Antibody variants against an HMA domain

This site on an HMA domain-containing protein asks a binder to handle several kinds of chemistry in a small space. A helix presents small nonpolar side chains beside a glutamate and a lysine, the following loop exposes an aspartate, a proline and a histidine, and nearby strands add backbone groups and another carboxylate. An antibody Fv has to cover the nonpolar surface without leaving buried polar groups unpaired. None of these binders was made or assayed, and every structure and binding outcome was computed.

Target sequence: MIRFSVPDMNCGHCTASIEKAIVTIDPHATVTCDLTARSVEVDSALDESALKAAILDAGYGSERQT

Starting design: VH: QVQLVQSGAEVKKPGSSVKVSCKASGGTFDNYLVSWVRQAPGQGLEYLGYIFPGFDITNYNEKFKGRVTITADKSTSTAYMELSSLRSEDTAVYYCARTSLTSSSSSPRKMVWGQGTMVTVSS VL: DVVMTQSPLSLPVTLGQPASISCRSSQSVLPNGAKIPVNWFQQRPGQSPRRLIYKNSNRASGVPDRFSGSGSGTDFTLKISRVEAEDVGVYYCMQPGLHIDTFGQGTKLEIK

Binder residues carry HC or LC for the heavy or light chain, and residues without a prefix belong to the target. Numbering is sequential along each chain and follows no antibody scheme.

In the starting model, HC Tyr50, HC Phe52, HC Phe55 and HC Ile57 of CDR-H2 covered the target helix and Pro27. HC Arg109, LC Pro96 and LC Asp101 surrounded His28. LC Leu98 lay against Asp26, LC Ala34 met Ala45, and LC Lys55 formed a salt bridge with Asp43.

In the first trial, HC Leu101Glu/HC Arg109Ser/LC Gly97Gln was predicted to bind far less well than the starting design. HC Arg109, in CDR-H3, had rested against His28 and hydrogen-bonded to its backbone, while the other two residues only grazed the target. The variant could not be placed reliably. Losing the arginine's reach is a plausible cause, but the three changes were not separated.

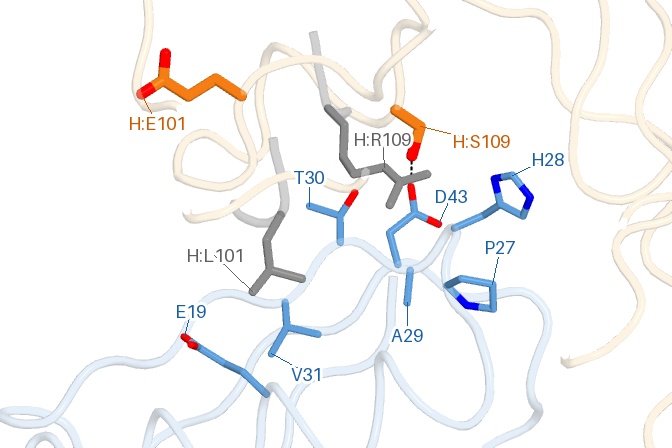
HC Arg109Ser and HC Leu101Glu near target Glu19, His28, Thr30 and Asp43, with old side chains gray, new ones orange and target residues blue. Throughout, dashed lines are the polar contacts of just the one model drawn; the text counts only contacts that most of the models share.

For LC Leu30Met, the computed outcome against the starting design was a wash. This CDR-L1 leucine had brushed Ala45, and methionine packed against it more fully, but LC Ala34 lost its own contact there. One contact apparently replaced another, and the change was not kept.

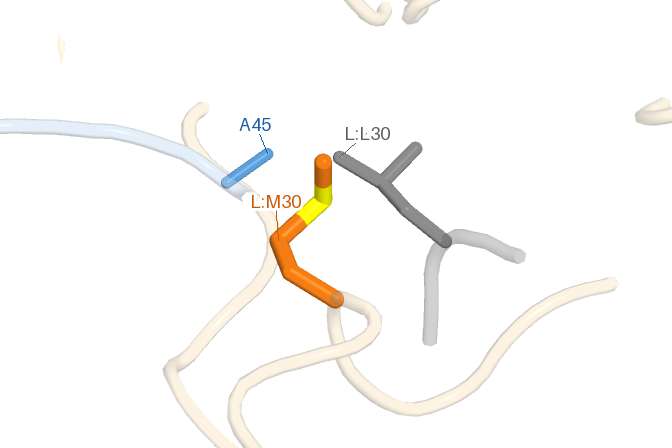
LC Leu30Met beside target Ala45.

When HC Thr28Ser/LC Leu30Gly was introduced into the starting design, predicted binding declined steeply. HC Thr28 in CDR-H1 had made no lasting contact, and LC Leu30 only a faint one, so the old contacts explain little, and no dependable new complex emerged. Glycine may have loosened CDR-L1, although the serine could also have contributed.

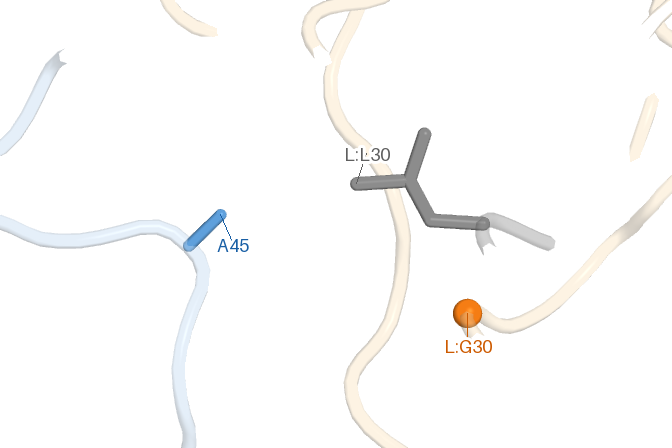
LC Leu30Gly beside target Ala45.

The HC Leu101Val variant roughly matched the starting design in modelled binding. The CDR-H3 leucine had skimmed Glu19, Val23 and the stretch from Ala29 to Val31. With valine, the main chain hydrogen-bonded to the backbone of Val31, but this brought no evident advantage, and leucine stayed.

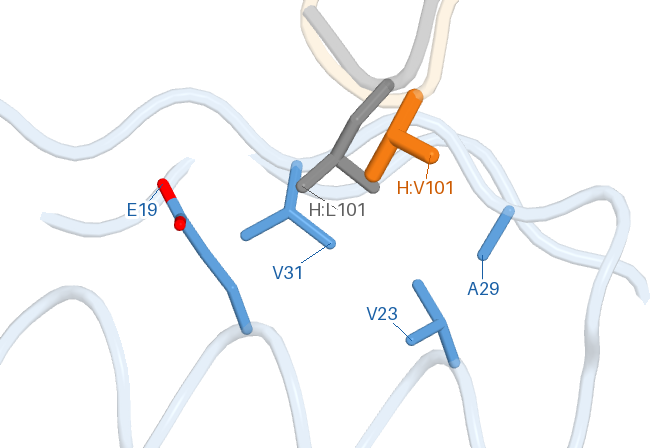
HC Leu101Val among target Glu19, Val23, Ala29 and Val31.

The predicted result for HC Leu33Phe/HC Leu101Ile was a large loss relative to the starting design. HC Leu33 in CDR-H1 had sat just within reach of Pro27 and His28, and the variant had no trustworthy binding geometry. Since valine, branched like isoleucine, had been tolerated at HC position 101, crowding by the phenylalanine ring seems the likelier cause, though it was never tried alone.

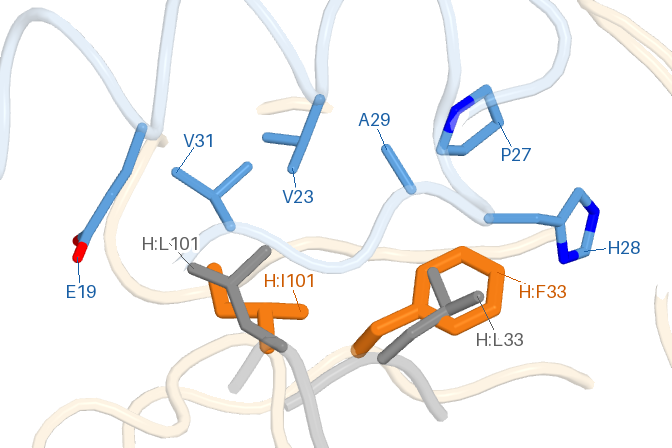
HC Leu101Ile and HC Leu33Phe near target Val23, Pro27, His28 and Val31.

With HC Leu101Asn in the starting design, computed binding held steady. Asparagine gave the same main-chain hydrogen bond to Val31 as valine had. That a polar amide and a small hydrocarbon behaved alike suggests that the leucine's light nonpolar contacts were worth little. This change was also set aside.

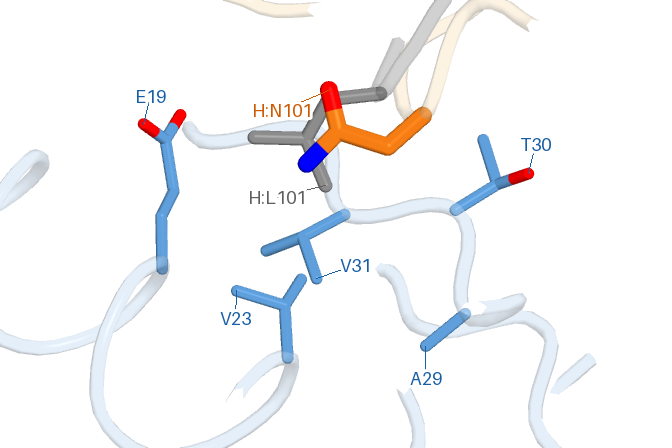
HC Leu101Asn among target Glu19, Val23, Ala29, Thr30 and Val31.

The LC Asn32Val variant fell far short of the starting design in predicted binding. The CDR-L1 asparagine had made only glancing contact with Leu46, too little to explain why the variant had no well-defined position on the target. Asparagine can support turns that valine accommodates poorly, so the cost may have lain in loop shape.

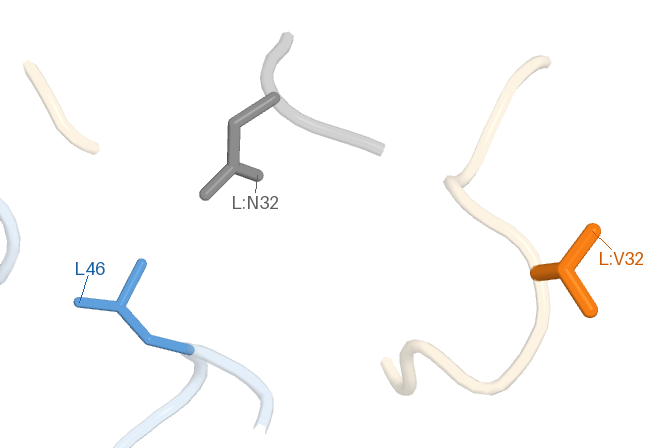
LC Asn32Val beside target Leu46.

For HC Thr102Glu/LC Lys55Asn, the modelled outcome was a heavy loss against the starting design. HC Thr102 had lain loosely along Thr30 to Thr32, and LC Lys55 in CDR-L2 had paired with Asp43. No reliable complex was obtained. The changes removed a positive charge and added a negative one facing an acidic surface, and either could have done the damage.

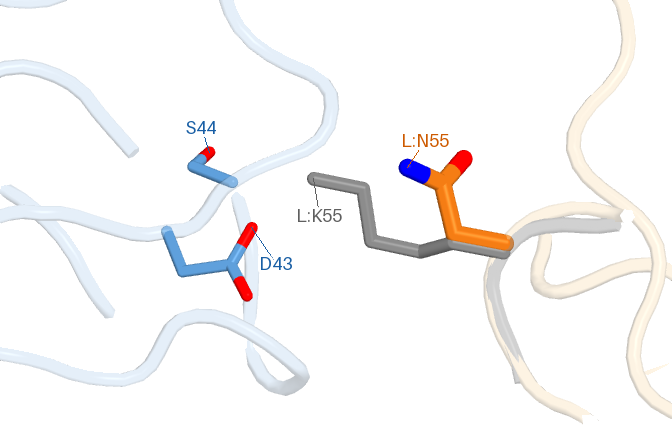
LC Lys55Asn near target Asp43 and Ser44.

When HC Phe55Gln was put into the starting design, predicted binding dropped sharply. The ring had lain across Glu19, Lys20 and Val23 on the helix, and without it the model found no convincing arrangement. The valine and the aliphatic stems of its charged neighbours form a nonpolar patch, which a flexible amide probably covers poorly.

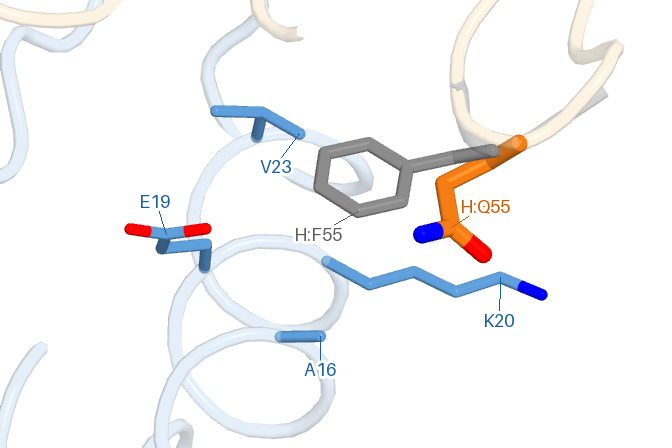
HC Phe55Gln against target Ala16, Glu19, Lys20 and Val23.

The LC Pro96Glu variant outperformed the starting design in computed binding. Both residues packed against His28 from CDR-L3, so the contacts do not explain the difference. A carboxylate near the histidine may have been favorable, or removing proline may have let the loop settle. This variant became the best design so far.

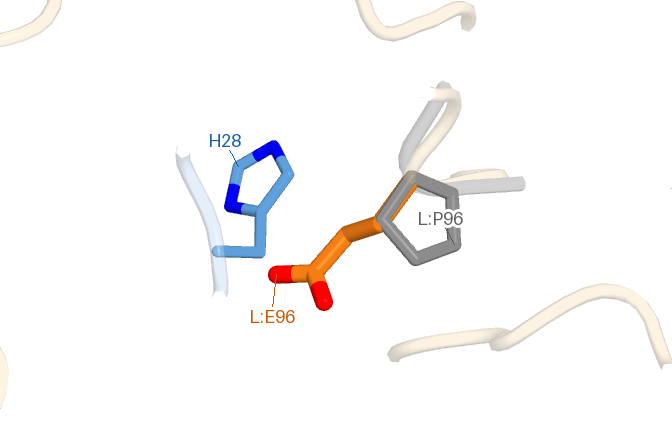
LC Pro96Glu beside target His28.

The predicted outcome for HC Gly54Lys/LC Pro37Arg, compared with that design, was a gain. Neither original residue had engaged the target consistently. Now HC Lys54 in CDR-H2 formed a salt bridge with Glu19, while LC Arg37 in CDR-L1 paired with Asp26 and lay against Ala45. HC Leu101 shifted from Glu19 and Val23 to His28, HC Leu33 also closed on His28, HC Ile57 reached Val23, and HC Phe52 left Pro27. Pairing the target's carboxylates probably helped, though neither change can take the credit alone. Both were carried forward.

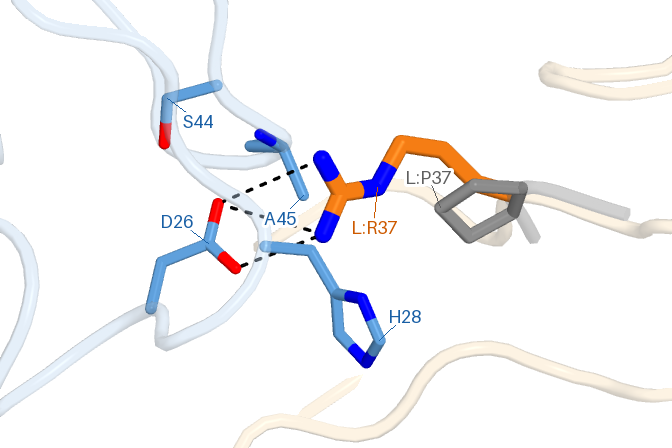
LC Pro37Arg near target Asp26, His28, Ser44 and Ala45.

When HC Phe52Ile/HC Leu101Arg/HC Arg109Lys was added to the best design so far, modelled binding improved. HC Ile52 touched both Val23 and Pro27, where the phenylalanine had retained only Val23. HC Arg101 exchanged the leucine's His28 packing and backbone hydrogen bond with Thr30 for a salt bridge to Glu19. HC Lys109 kept the bond to the His28 backbone and leaned on Thr30, giving up a salt bridge that the arginine had by then formed with Asp43.

Meanwhile LC Arg37 moved from Asp26 to Asp43, also packing against Ser44 and hydrogen-bonding to its backbone. The benefit may have come from redistributed charge, a closer nonpolar fit, or both. All three changes were kept.

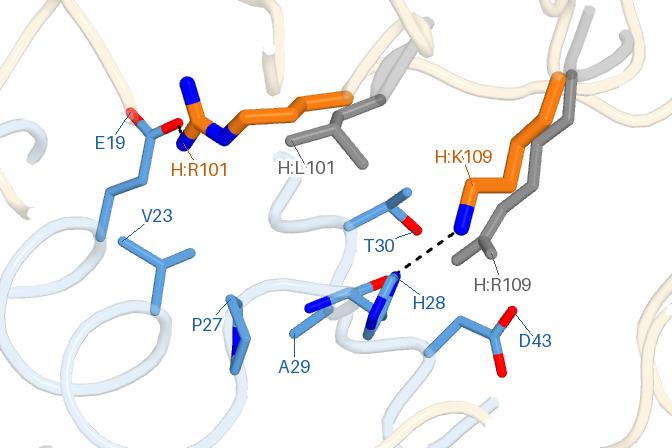
HC Leu101Arg and HC Arg109Lys near target Glu19, His28, Thr30 and Asp43.

The LC Asp101Gln variant was predicted to bind much more weakly than the best design so far. The CDR-L3 aspartate had hydrogen-bonded to His28, and its replacement left the complex poorly defined. Glutamine can also form hydrogen bonds, so the aspartate's charge or shorter reach was probably what suited the histidine.

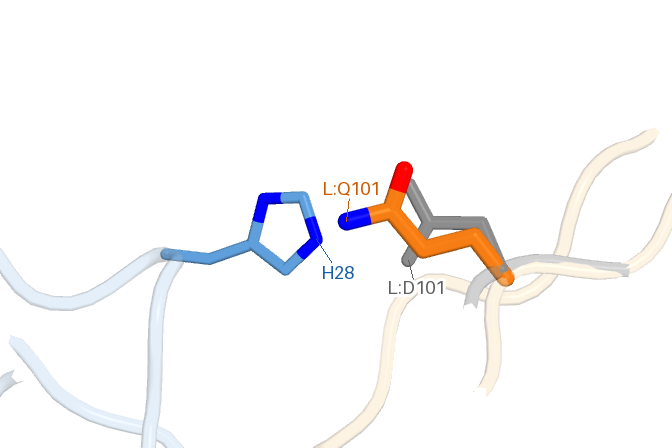
LC Asp101Gln beside target His28.

For HC Ile57Leu, the computed comparison with the best design so far came out even. Isoleucine had rested on Thr24, and leucine touched Val23 as well. This part of the helix seemed to accept either aliphatic shape, and isoleucine was retained.

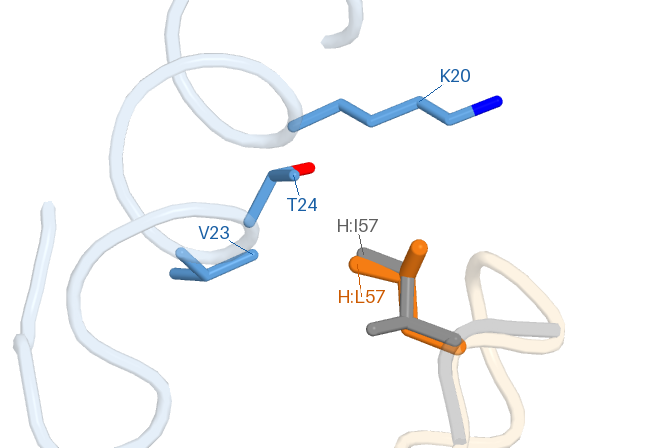
HC Ile57Leu against target Lys20, Val23 and Thr24.

Introducing HC Lys109Val into the best design so far caused a severe decline in predicted binding. Lysine had reached along Thr30 to the His28 backbone, and the variant could not be positioned with confidence. Arginine and lysine had both supplied that hydrogen bond, whereas valine is short and has no side-chain donor, which probably accounts for the loss.

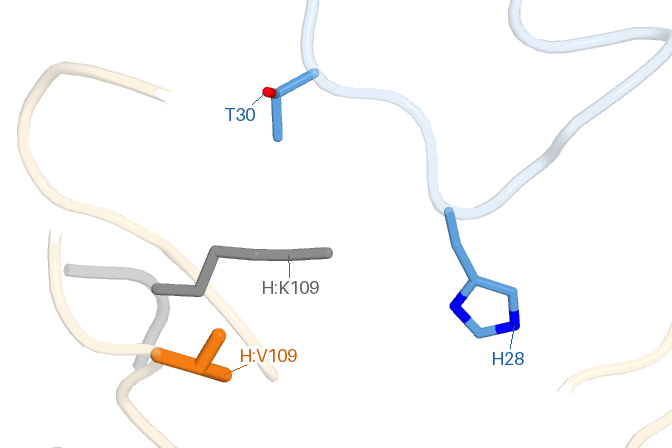
HC Lys109Val near target His28 and Thr30.

The HC Arg101Lys/LC Ile100Phe variant trailed the best design so far by a wide margin in modelled binding. HC Arg101 had paired with Glu19, while LC Ile100 in CDR-L3 had no persistent target contact. With no credible model of the new complex, the cause stayed open. Lysine keeps the charge but lacks arginine's hydrogen-bonding geometry, and phenylalanine might have disturbed the loop carrying LC Asp101.

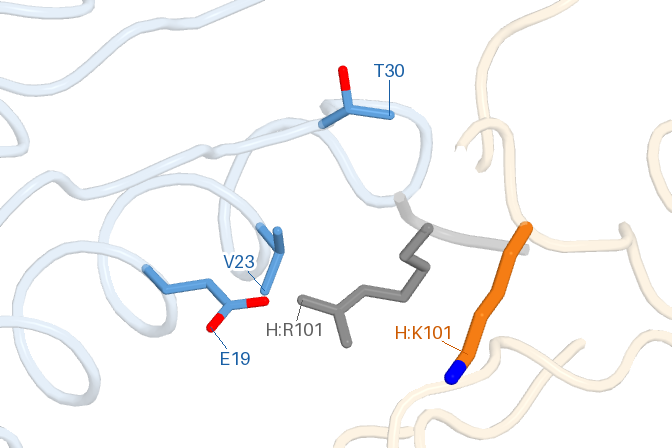
HC Arg101Lys near target Glu19, Val23 and Thr30.

The predicted outcome for HC Asn31Lys/HC Ile52Lys was a loss against the best design so far. HC Lys31 in CDR-H1 only brushed Glu19, as the asparagine had. HC Lys52 stayed against Val23 and Pro27 and added a hydrogen bond to the Pro27 backbone. Elsewhere, HC Lys109 traded packing on Thr30 for a hydrogen bond, and HC Arg101 lost its salt bridge with Glu19. Crowded positive charges, or the cost of placing an amine on a nonpolar patch, may have outweighed the new bonds. Neither change was kept.

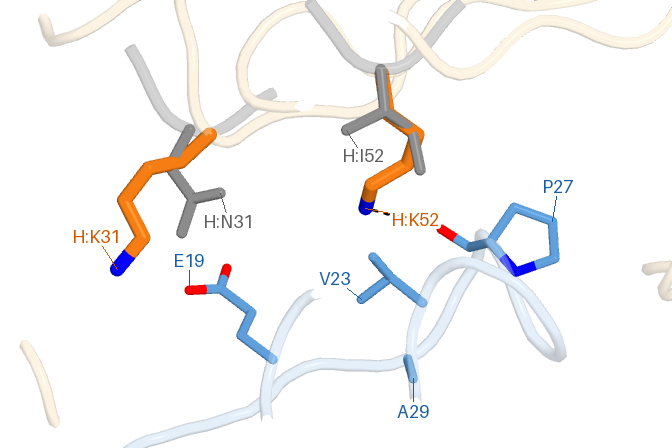
HC Ile52Lys and HC Asn31Lys near target Glu19, Val23, Pro27 and Ala29.

The best design overall carried HC Phe52Ile/HC Gly54Lys/HC Leu101Arg/HC Arg109Lys and LC Pro37Arg/LC Pro96Glu. It was predicted to bind far better than the starting design, with a confidently modelled interface.

Final design: VH: QVQLVQSGAEVKKPGSSVKVSCKASGGTFDNYLVSWVRQAPGQGLEYLGYIIPKFDITNYNEKFKGRVTITADKSTSTAYMELSSLRSEDTAVYYCARTSRTSSSSSPKKMVWGQGTMVTVSS VL: DVVMTQSPLSLPVTLGQPASISCRSSQSVLPNGAKIRVNWFQQRPGQSPRRLIYKNSNRASGVPDRFSGSGSGTDFTLKISRVEAEDVGVYYCMQEGLHIDTFGQGTKLEIK

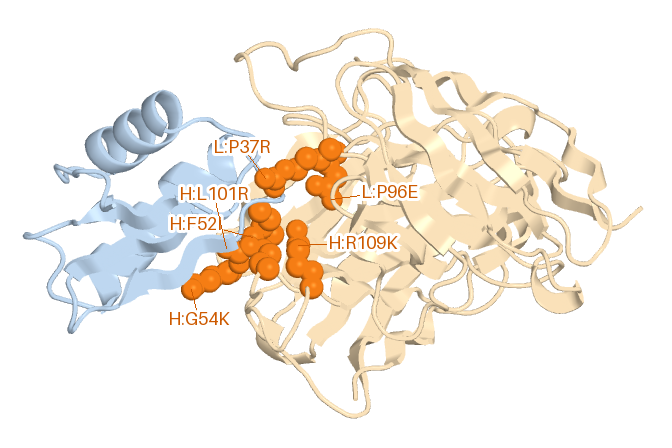
The whole final complex, with the target pale blue, the binder pale orange and side chains that differ from the start as orange spheres.

The predictions favor a binder that covers the helix and Pro27 with nonpolar surface and meets the flanking carboxylates with positive charge. The cover comes from an aromatic ring at HC position 55, HC Tyr50 and HC Ile52 against Pro27, and isoleucine or leucine at HC position 57. HC Lys54 and HC Arg101 meet Glu19, and LC Arg37 and LC Lys55 meet Asp43, although none of these charges was examined in isolation. Around His28, the models favor aspartate at LC position 101, glutamate over proline at LC position 96, and a long donor such as lysine or arginine at HC position 109 to reach the target backbone.

They argue against swapping HC Phe55 or LC Asp101 for glutamine, shortening HC Lys109, or adding lysines that find no acidic partner. CDR-L1 also calls for care, since valine in place of LC Asn32 was predicted to be very costly even though that residue scarcely met the target.